# Reading a minibinder's interface with 4-carboxymuconolactone decarboxylase

The surface our binder covers on 4-carboxymuconolactone decarboxylase, from the Terrabacteria group, is largely helical and mixes hydrophobic side chains with polar and charged ones.

Target: MSETTQQSPVRKMLGDFAPKLVSLTDDVLFADVWERADLAPRDRSLITIAALVAGGNSEQLPFHLNLGKQNGLTQAEIVEAITHLAFYTGWPQAMSAVMVAKQTFEG

Starting minibinder, 85 residues: GELSDSDRELLELFRDFEDEFEEYMRENGDAEAFGREMMREGYLEYYFMTPNERRAFNLQTDYIDFYERGLSPAAAEAAILRILQ

Folding the sequences together gives this model.
Amino acid sequence: MSETTQQSPVRKMLGDFAPKLVSLTDDVLFADVWERADLAPRDRSLITIAALVAGGNSEQLPFHLNLGKQNGLTQAEIVEAITHLAFYTGWPQAMSAVMVAKQTFEG
Amino acid sequence: GELSDSDRELLELFRDFEDEFEEYMRENGDAEAFGREMMREGYLEYYFMTPNERRAFNLQTDYIDFYERGLSPAAAEAAILRILQ
Repeated sequence: MSETTQQSPVRKMLGDFAPKLVSLTDDVLFADVWERADLAPRDRSLITIAALVAGGNSEQLPFHLNLGKQNGLTQAEIVEAITHLAFYTGWPQAMSAVMVAKQTFEG
Repeated sequence: GELSDSDRELLELFRDFEDEFEEYMRENGDAEAFGREMMREGYLEYYFMTPNERRAFNLQTDYIDFYERGLSPAAAEAAILRILQ
């Protein structure tokens, strides 16, 4: 184990099948965009959660809820954000997101 | 209590995580860095995880989050203990 990325079987498989997507993820998305100082990691997580809620992407939401907490968002702040989004994205999407958040945070 | 195959898998995944985390902490002592690397590596993998693997991943991230905040990881531990009962 190390601080540097060590390729898992999944990443090796994806690197063989879709190598450009993997390199864009590692080298651009995480190593560049997420590291840019103009927007803090906390705020980047918040807008990412908002995009997933709005798009109805419940499968990937738990990952970003966890990353958001790691980046400094609290459970209360995330629930408040979803509540706010109900008025801008739609009640079905917001309700789905609330349930996903409840399951993610409470196990 | 009895353990399903799914519950046994979850416990094994969590035990493997604890071993890896403990080793990393012995060598580096930096839980925040471990968490960051785990999230970076897991980003693409999460798309391909089974529901049980995702549950394990979520519990693992909760454990690290509580550790970094100096809080008890009670939620993650409670979920694991429910499986054992």

The binder's helix 2 lies against target residues including Val10, Leu14, Phe30 and Phe63, while its helix 3 meets the target's Glu59, Phe63, Asn66 and Lys69. Every structure and binding outcome here is computed, and none is measured in an experiment.

Each step mutates the parent, our best binder so far. Residues belong to the binder unless assigned to the target.

## Step 1

Is Glu27Asp + Glu45Ile + Asp65Asn affinity-enhancing, affinity-reducing or neutral?

Prediction: Strongly affinity-reducing, so we keep the parent.

Glu45 in helix 2 hydrogen-bonds to target Ser8 and rests against target Val10. An isoleucine side chain cannot make that bond, which may contribute. Glu27 has no stable contact, and Asp65 only grazes target Lys69. The variant cannot be placed reliably, leaving the cause uncertain.

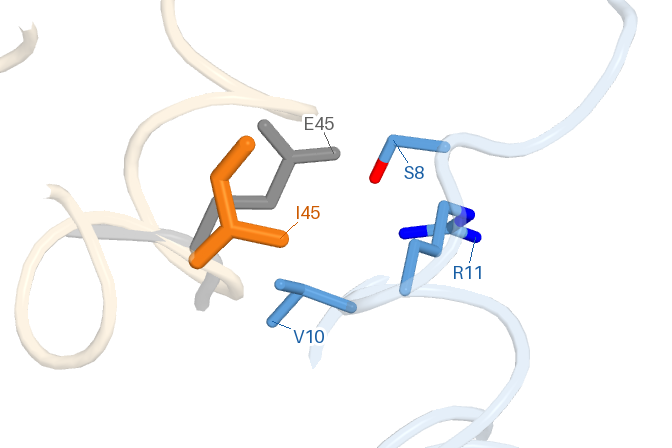
Glu45Ile beside target Ser8, Val10 and Arg11, with the old side chain gray, the new one orange and target residues blue. Dashes in these pictures mark polar contacts in a single prediction; some don't hold up in repeat predictions, and the text doesn't count them.

## Step 2

Does Glu20Leu + Tyr43Trp + Tyr46Leu gain or lose affinity relative to the parent?

Prediction: It loses a great deal and is set aside.

In helix 2, Tyr43 nestles among target Thr25, Leu29, Phe30 and Phe63, and Tyr46 also meets that last ring. Glu20 touches target Met1. No dependable complex emerges; perhaps tryptophan is too bulky, or leucine replaces an aromatic contact poorly.

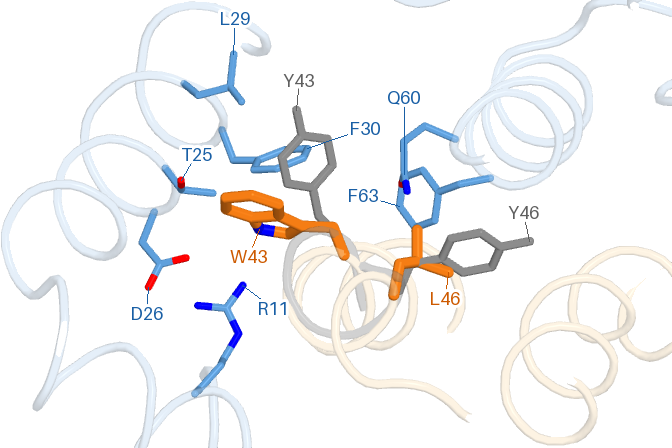
Tyr43Trp + Tyr46Leu, overlaid on the parent's pose, near target Thr25, Leu29, Phe30 and Phe63.

## Step 3

Asn58Ser + Glu68Arg + Ile83Arg binds about as well as the parent: true or false?

Prediction: False; it binds far better and becomes the parent.

Ile83 in helix 4 has no stable contact, whereas Arg83 hydrogen-bonds to the backbone of target Thr104, Phe105 and Gly107. Arginine's long reach and multiple donors suit the exposed carbonyls at a helix end. Ser58 preserves the hydrogen bond to target Asn66, and Arg68 newly brushes target Gln70. Arg83 is a plausible contributor, but we cannot separate the three.

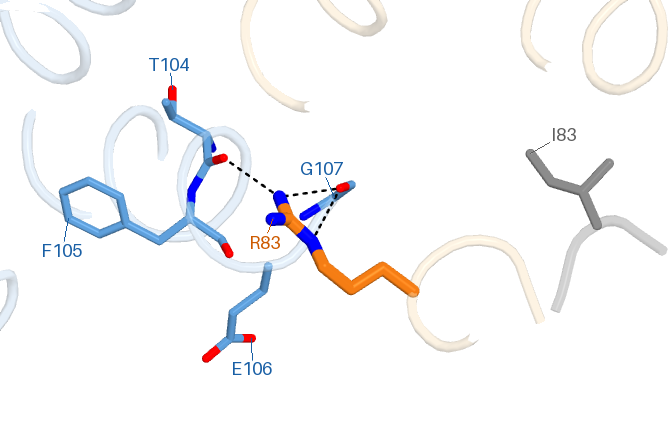
Ile83Arg near target Thr104, Phe105 and Gly107, with the old binder overlaid on the new pose.

## Step 4

Should we expect Met39Gly + Ser58Gln to keep, gain or lose binding?

Prediction: Likely to lose it heavily. The parent stays.

Met39 in helix 2 lies against target Phe63, Asn66 and Leu67. Glycine removes that side chain and tends to destabilise helices, while glutamine may be too long to reproduce Ser58's bond to target Asn66. Either could explain why the variant finds no convincing placement.

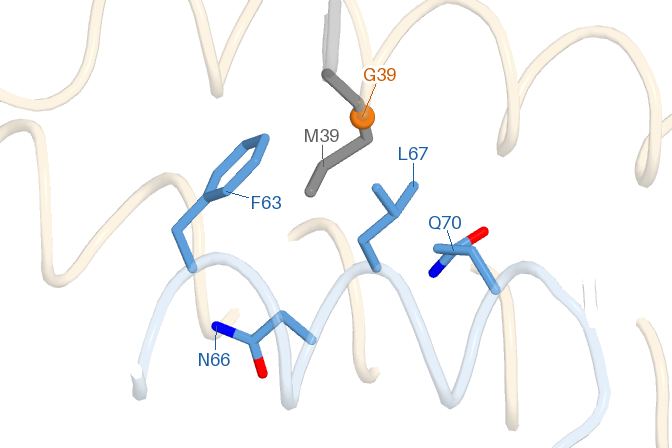
Met39Gly beside target Phe63, Asn66, Leu67 and Gln70.

## Step 5

How does Gly35Thr + Arg36Lys alter recognition of the target?

Prediction: Recognition is essentially unchanged, and neither mutation is kept.

In helix 2, Thr35 trades glycine's backbone hydrogen bond to target Gln70 for packing. Arg36 only skims that glutamine, whereas Lys36 forms a salt bridge with target Glu35. Thr61 and Arg68 also gain hydrogen bonds to target Gln70. Such polar contacts may earn little because water competes for them.

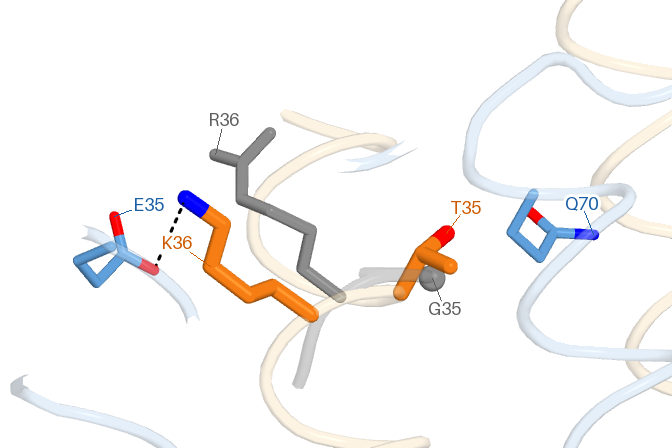
Gly35Thr + Arg36Lys beside target Glu35 and Gln70.

## Step 6

How would you classify Tyr43Leu + Phe57Tyr: enhancing, reducing or neutral for affinity?

Prediction: Sharply reducing. We retain the parent.

Both Tyr43 and, from helix 3, Phe57 contact target Phe63. Leucine removes one aromatic ring, while tyrosine adds a hydroxyl to the other. Either might disturb the packing, though we have no trustworthy complex to inspect.

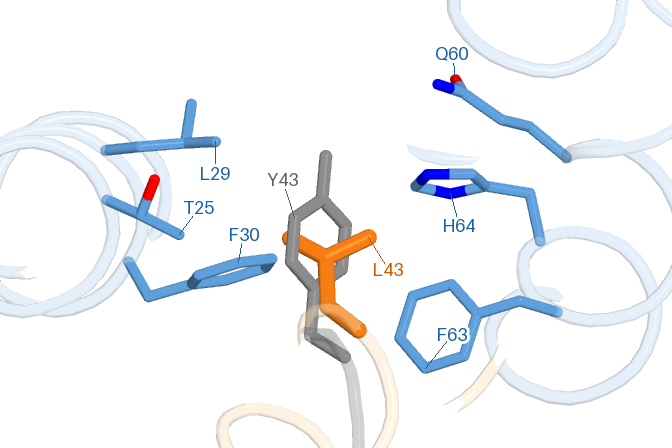
Tyr43Leu among target Thr25, Leu29, Phe30 and Phe63.

## Step 7

Is affinity gained or lost with Arg54Lys + Asp65Val?

Prediction: It is gained, and both mutations carry forward.

In helix 3, Lys54 gives up Arg54's salt bridge to target Glu59. Meanwhile Val65 settles against target Lys69 and Gln70, where aspartate hardly reaches the lysine. Long polar side chains have carbon stems, which may suit valine. Tyr46 also gains target Pro62, and Phe57 gains target Asn66. Together, the added packing seems to outweigh the lost bridge.

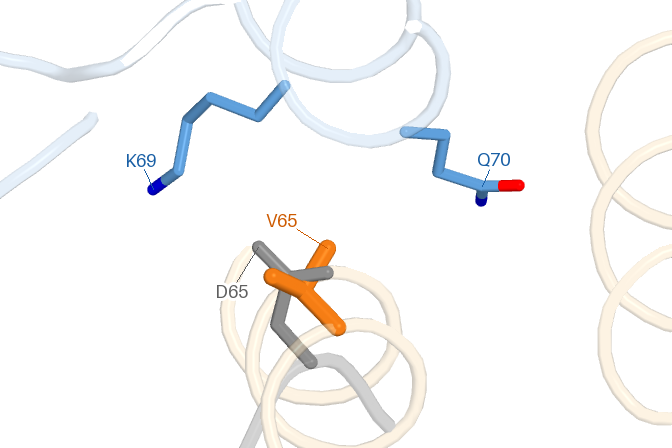
Asp65Val beside target Lys69 and Gln70.

## Step 8

True or false: Phe34Tyr + Phe48Ile and the parent bind about equally?

Prediction: True, so the parent remains.

Position 34 has no lasting contact either way. In helix 2, Ile48 keeps phenylalanine's contacts with target Val10 and Met13 and exchanges target Leu14 for target Pro9, while Leu44 gains target Arg11. This hydrophobic patch apparently does not require a ring.

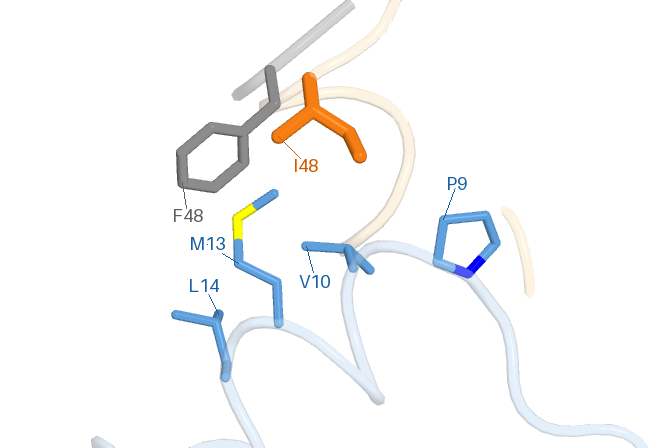
Phe48Ile beside target Pro9, Val10, Met13 and Leu14.

## Step 9

Would you expect Tyr43Asn + Arg55Val to keep, gain or lose binding?

Prediction: Likely to lose binding, so we discard it.

Asn43 still touches target Phe30 and Phe63 but no longer reaches target Thr25 and Leu29. Val55 makes fuller contact with target Gly107 than arginine does, yet Arg83 loses its bond there, and Ser58 switches from target Asn66 to the backbone of target Thr104. Reduced packing at position 43 plausibly contributes.

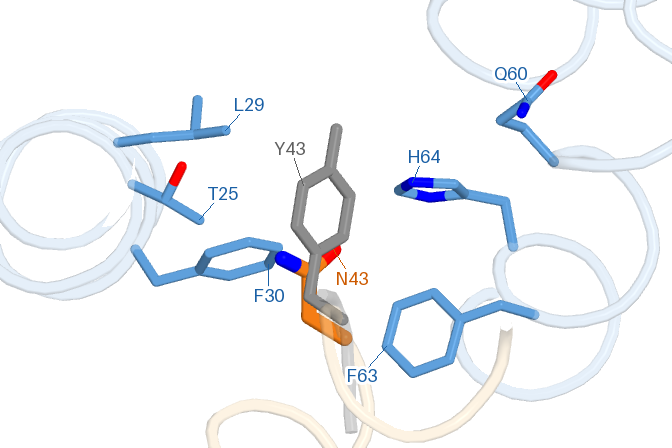
Tyr43Asn among target Thr25, Leu29, Phe30 and Phe63.

## Step 10

What does Ser58Thr + Thr61Val do to recognition?

Prediction: Recognition stays about the same, and the parent stands.

In helix 3, Thr58 keeps the hydrogen bond to target Asn66 and adds packing there and against target Thr104. Val61, shaped like threonine, still touches target Asn66, suggesting that the hydroxyl at 61 is dispensable. Elsewhere, new hydrogen bonds to target Gln70 may offset packing lost by Phe57 and Val65.

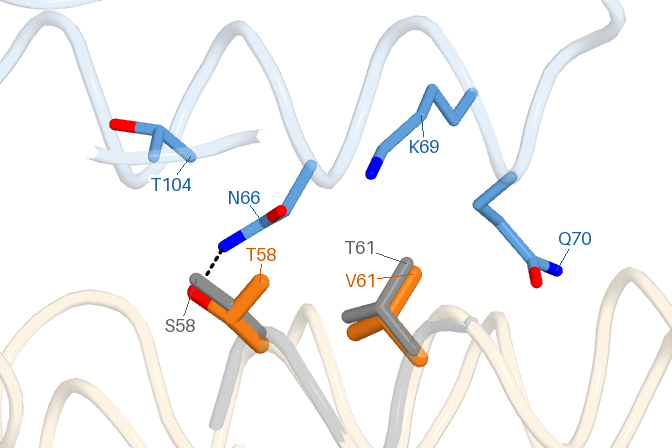
Ser58Thr + Thr61Val near target Asn66, Lys69, Gln70 and Thr104.

## Step 11

Does Asp16Ala + Phe66Asp + Pro73Ala count as affinity-enhancing, affinity-reducing or neutral?

Prediction: Neutral, and it is not carried forward.

These positions, in helices 1, 3 and 4 respectively, make no persistent target contact before or after, which probably explains the tolerance. Arg55 gains contact with target Gly107 without evident benefit.

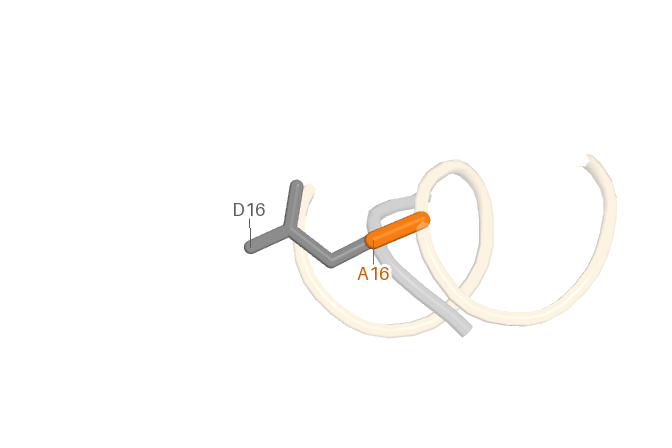
Asp16Ala, with no target residue near enough to draw.

## Step 12

Does Gly42Ser + Ile64Leu gain or lose affinity?

Prediction: It loses affinity, so we keep the parent.

Before and after, position 42 in helix 2 only grazes target Phe63, as position 64 in helix 3 does target Gln70. These contacts do not explain the result. An indirect shift might: Val65 loses target Gln70 and Arg83 loses its bond to target Gly107, although Arg55 gains one there.

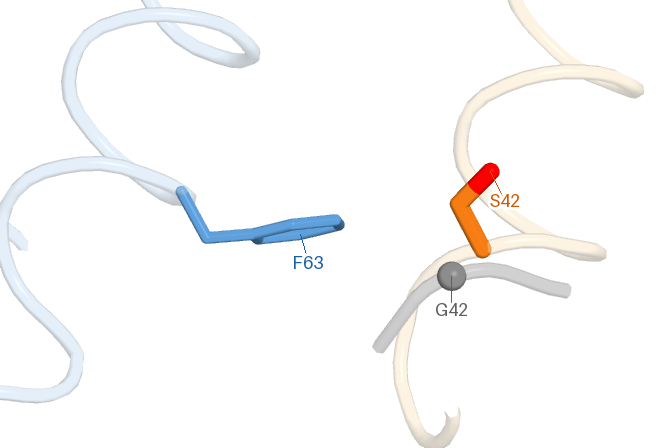
Gly42Ser beside target Phe63.

## Step 13

Leu44Val + Tyr46His + Arg83Gly roughly matches the parent in binding: true or false?

Prediction: False; it binds far worse and is dropped.

In the parent, Leu44 contacts target Leu14, Val22 and Thr25; Tyr46 covers target Pro62 and Phe63; and Arg83 bonds to the backbone of target Phe105 and Gly107. Valine is shorter, histidine is smaller and more polar, and glycine has no side chain. With no reliable complex, we cannot apportion the loss.

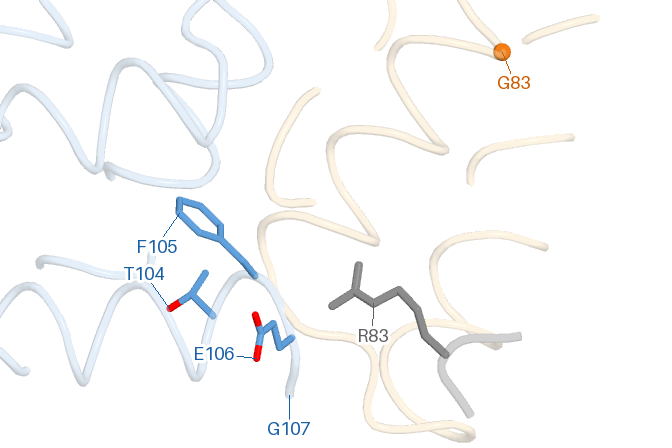
Arg83Gly, overlaid on the parent's pose, near target Thr104, Phe105 and Gly107.

## Step 14

Is Arg36Tyr + Arg40Val likely to keep, gain or lose binding?

Prediction: Likely to lose much of it. The parent stays.

Arg36 only brushes target Glu35 and Gln70. Arg40, also in helix 2, forms a salt bridge with target Asp26, leans on target Phe30 and makes a backbone hydrogen bond to target Arg11, despite their like charges. Valine lacks both charge and reach, making it the likelier cause, though the variant's placement is unresolved.

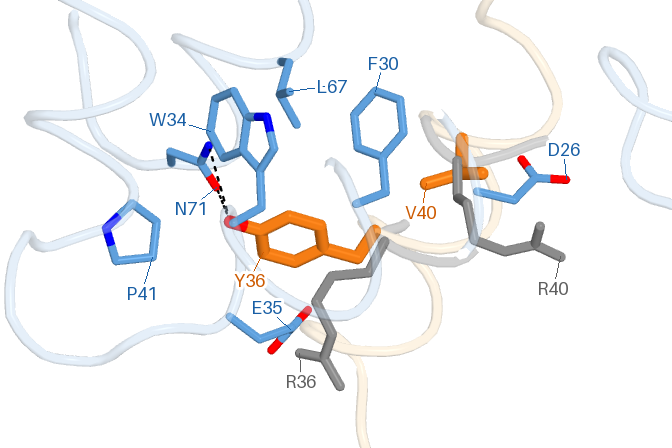
Arg36Tyr + Arg40Val near target Asp26, Phe30, Trp34 and Glu35.

## Step 15

How does recognition respond to Tyr43Ser + Thr61Tyr?

Prediction: It worsens greatly, and neither mutation is kept.

Serine is probably too small for Tyr43's space between target Thr25, Leu29, Phe30 and Phe63. Conversely, tyrosine may crowd target Asn66 where Thr61 fits. No credible bound arrangement emerges to distinguish these explanations.

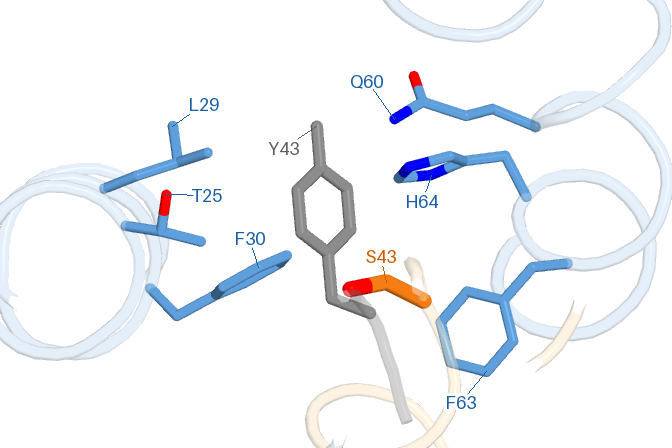
Tyr43Ser among target Thr25, Leu29, Phe30 and Phe63.

## Step 16

Would you call Met39Gln + Glu41Arg affinity-enhancing, affinity-reducing or neutral?

Prediction: Strongly affinity-reducing. We retain the parent.

Gln39 keeps methionine's contacts with target Leu67 and Gln70, adding a hydrogen bond to the latter, but loses target Phe63 and Asn66. In the same helix, Arg41 forfeits Glu41's salt bridge and backbone hydrogen bond to target Arg11, scarcely touching it. Lost packing and charge reversal probably outweigh new contacts from Arg55 and Ser58.

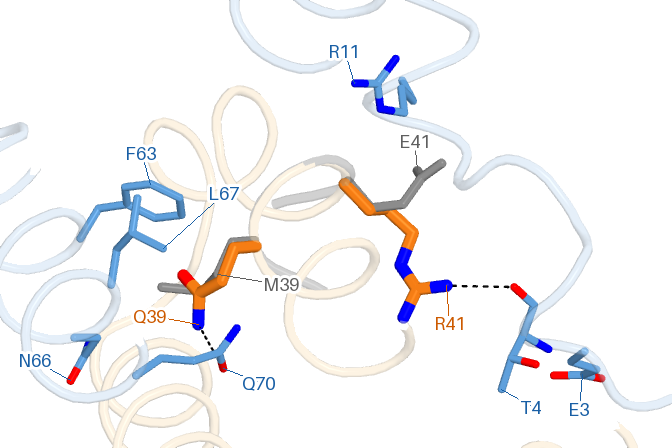
Met39Gln + Glu41Arg near target Arg11, Phe63, Asn66, Leu67 and Gln70.

## Step 17

Compared with the parent, does Met39Arg + Tyr43Asp + Thr61Phe gain or lose affinity?

Prediction: It loses heavily and is set aside.

Met39 and Tyr43 both meet the hydrophobic surface around target Phe63, where burying charges should be costly. Phenylalanine may also overfill Thr61's place against target Asn66. These remain inferences, since the variant has no well-defined bound position.

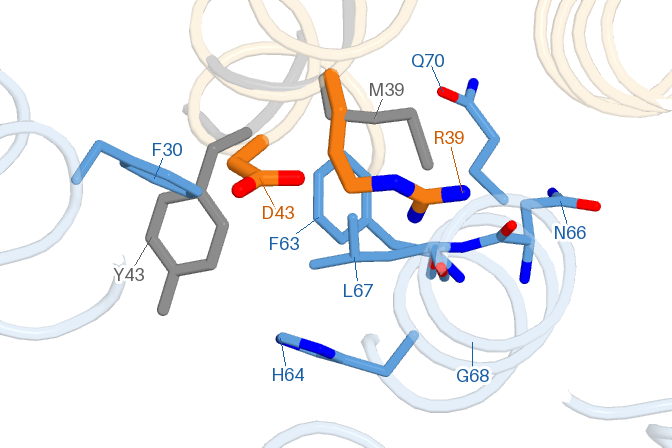
Met39Arg + Tyr43Asp, overlaid on the parent's pose, near target Phe30, Phe63, Asn66 and Leu67.

## What does this target want?

The best design comes from step 7. It carries Arg54Lys + Asn58Ser + Asp65Val + Glu68Arg + Ile83Arg, has a confidently modelled interface and is predicted to bind far better than the start.

Final sequence: GELSDSDRELLELFRDFEDEFEEYMRENGDAEAFGREMMREGYLEYYFMTPNEKRAFSLQTDYIVFYRRGLSPAAAEAAILRRLQ

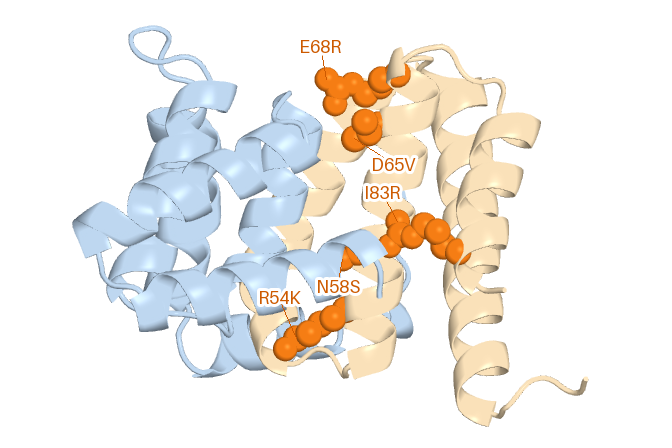
The final complex, with the target pale blue, the binder pale orange and side chains that differ from the start as orange spheres.

Because mutations always come in groups, individual preferences are inferred. The predictions favor a hydrophobic centre: Met39, Tyr43, Tyr46 and Phe57 around target Phe63, with Leu44 and either phenylalanine or isoleucine at 48 on the neighbouring patch. Beside it, they favor complementary charges, Arg40 facing target Asp26 and Glu41 facing target Arg11.

Along helix 3, they favor a small hydrogen-bonding residue at 58 and a compact one at 61 against target Asn66, with valine at 65 against target Lys69 and Gln70. From helix 4, they favor a long hydrogen-bond donor, Arg83, reaching the target's C-terminal backbone.

They disfavor replacing Tyr43, shrinking Met39 or making it polar, removing or reversing the charges at 40 and 41, and putting an aromatic ring at 61.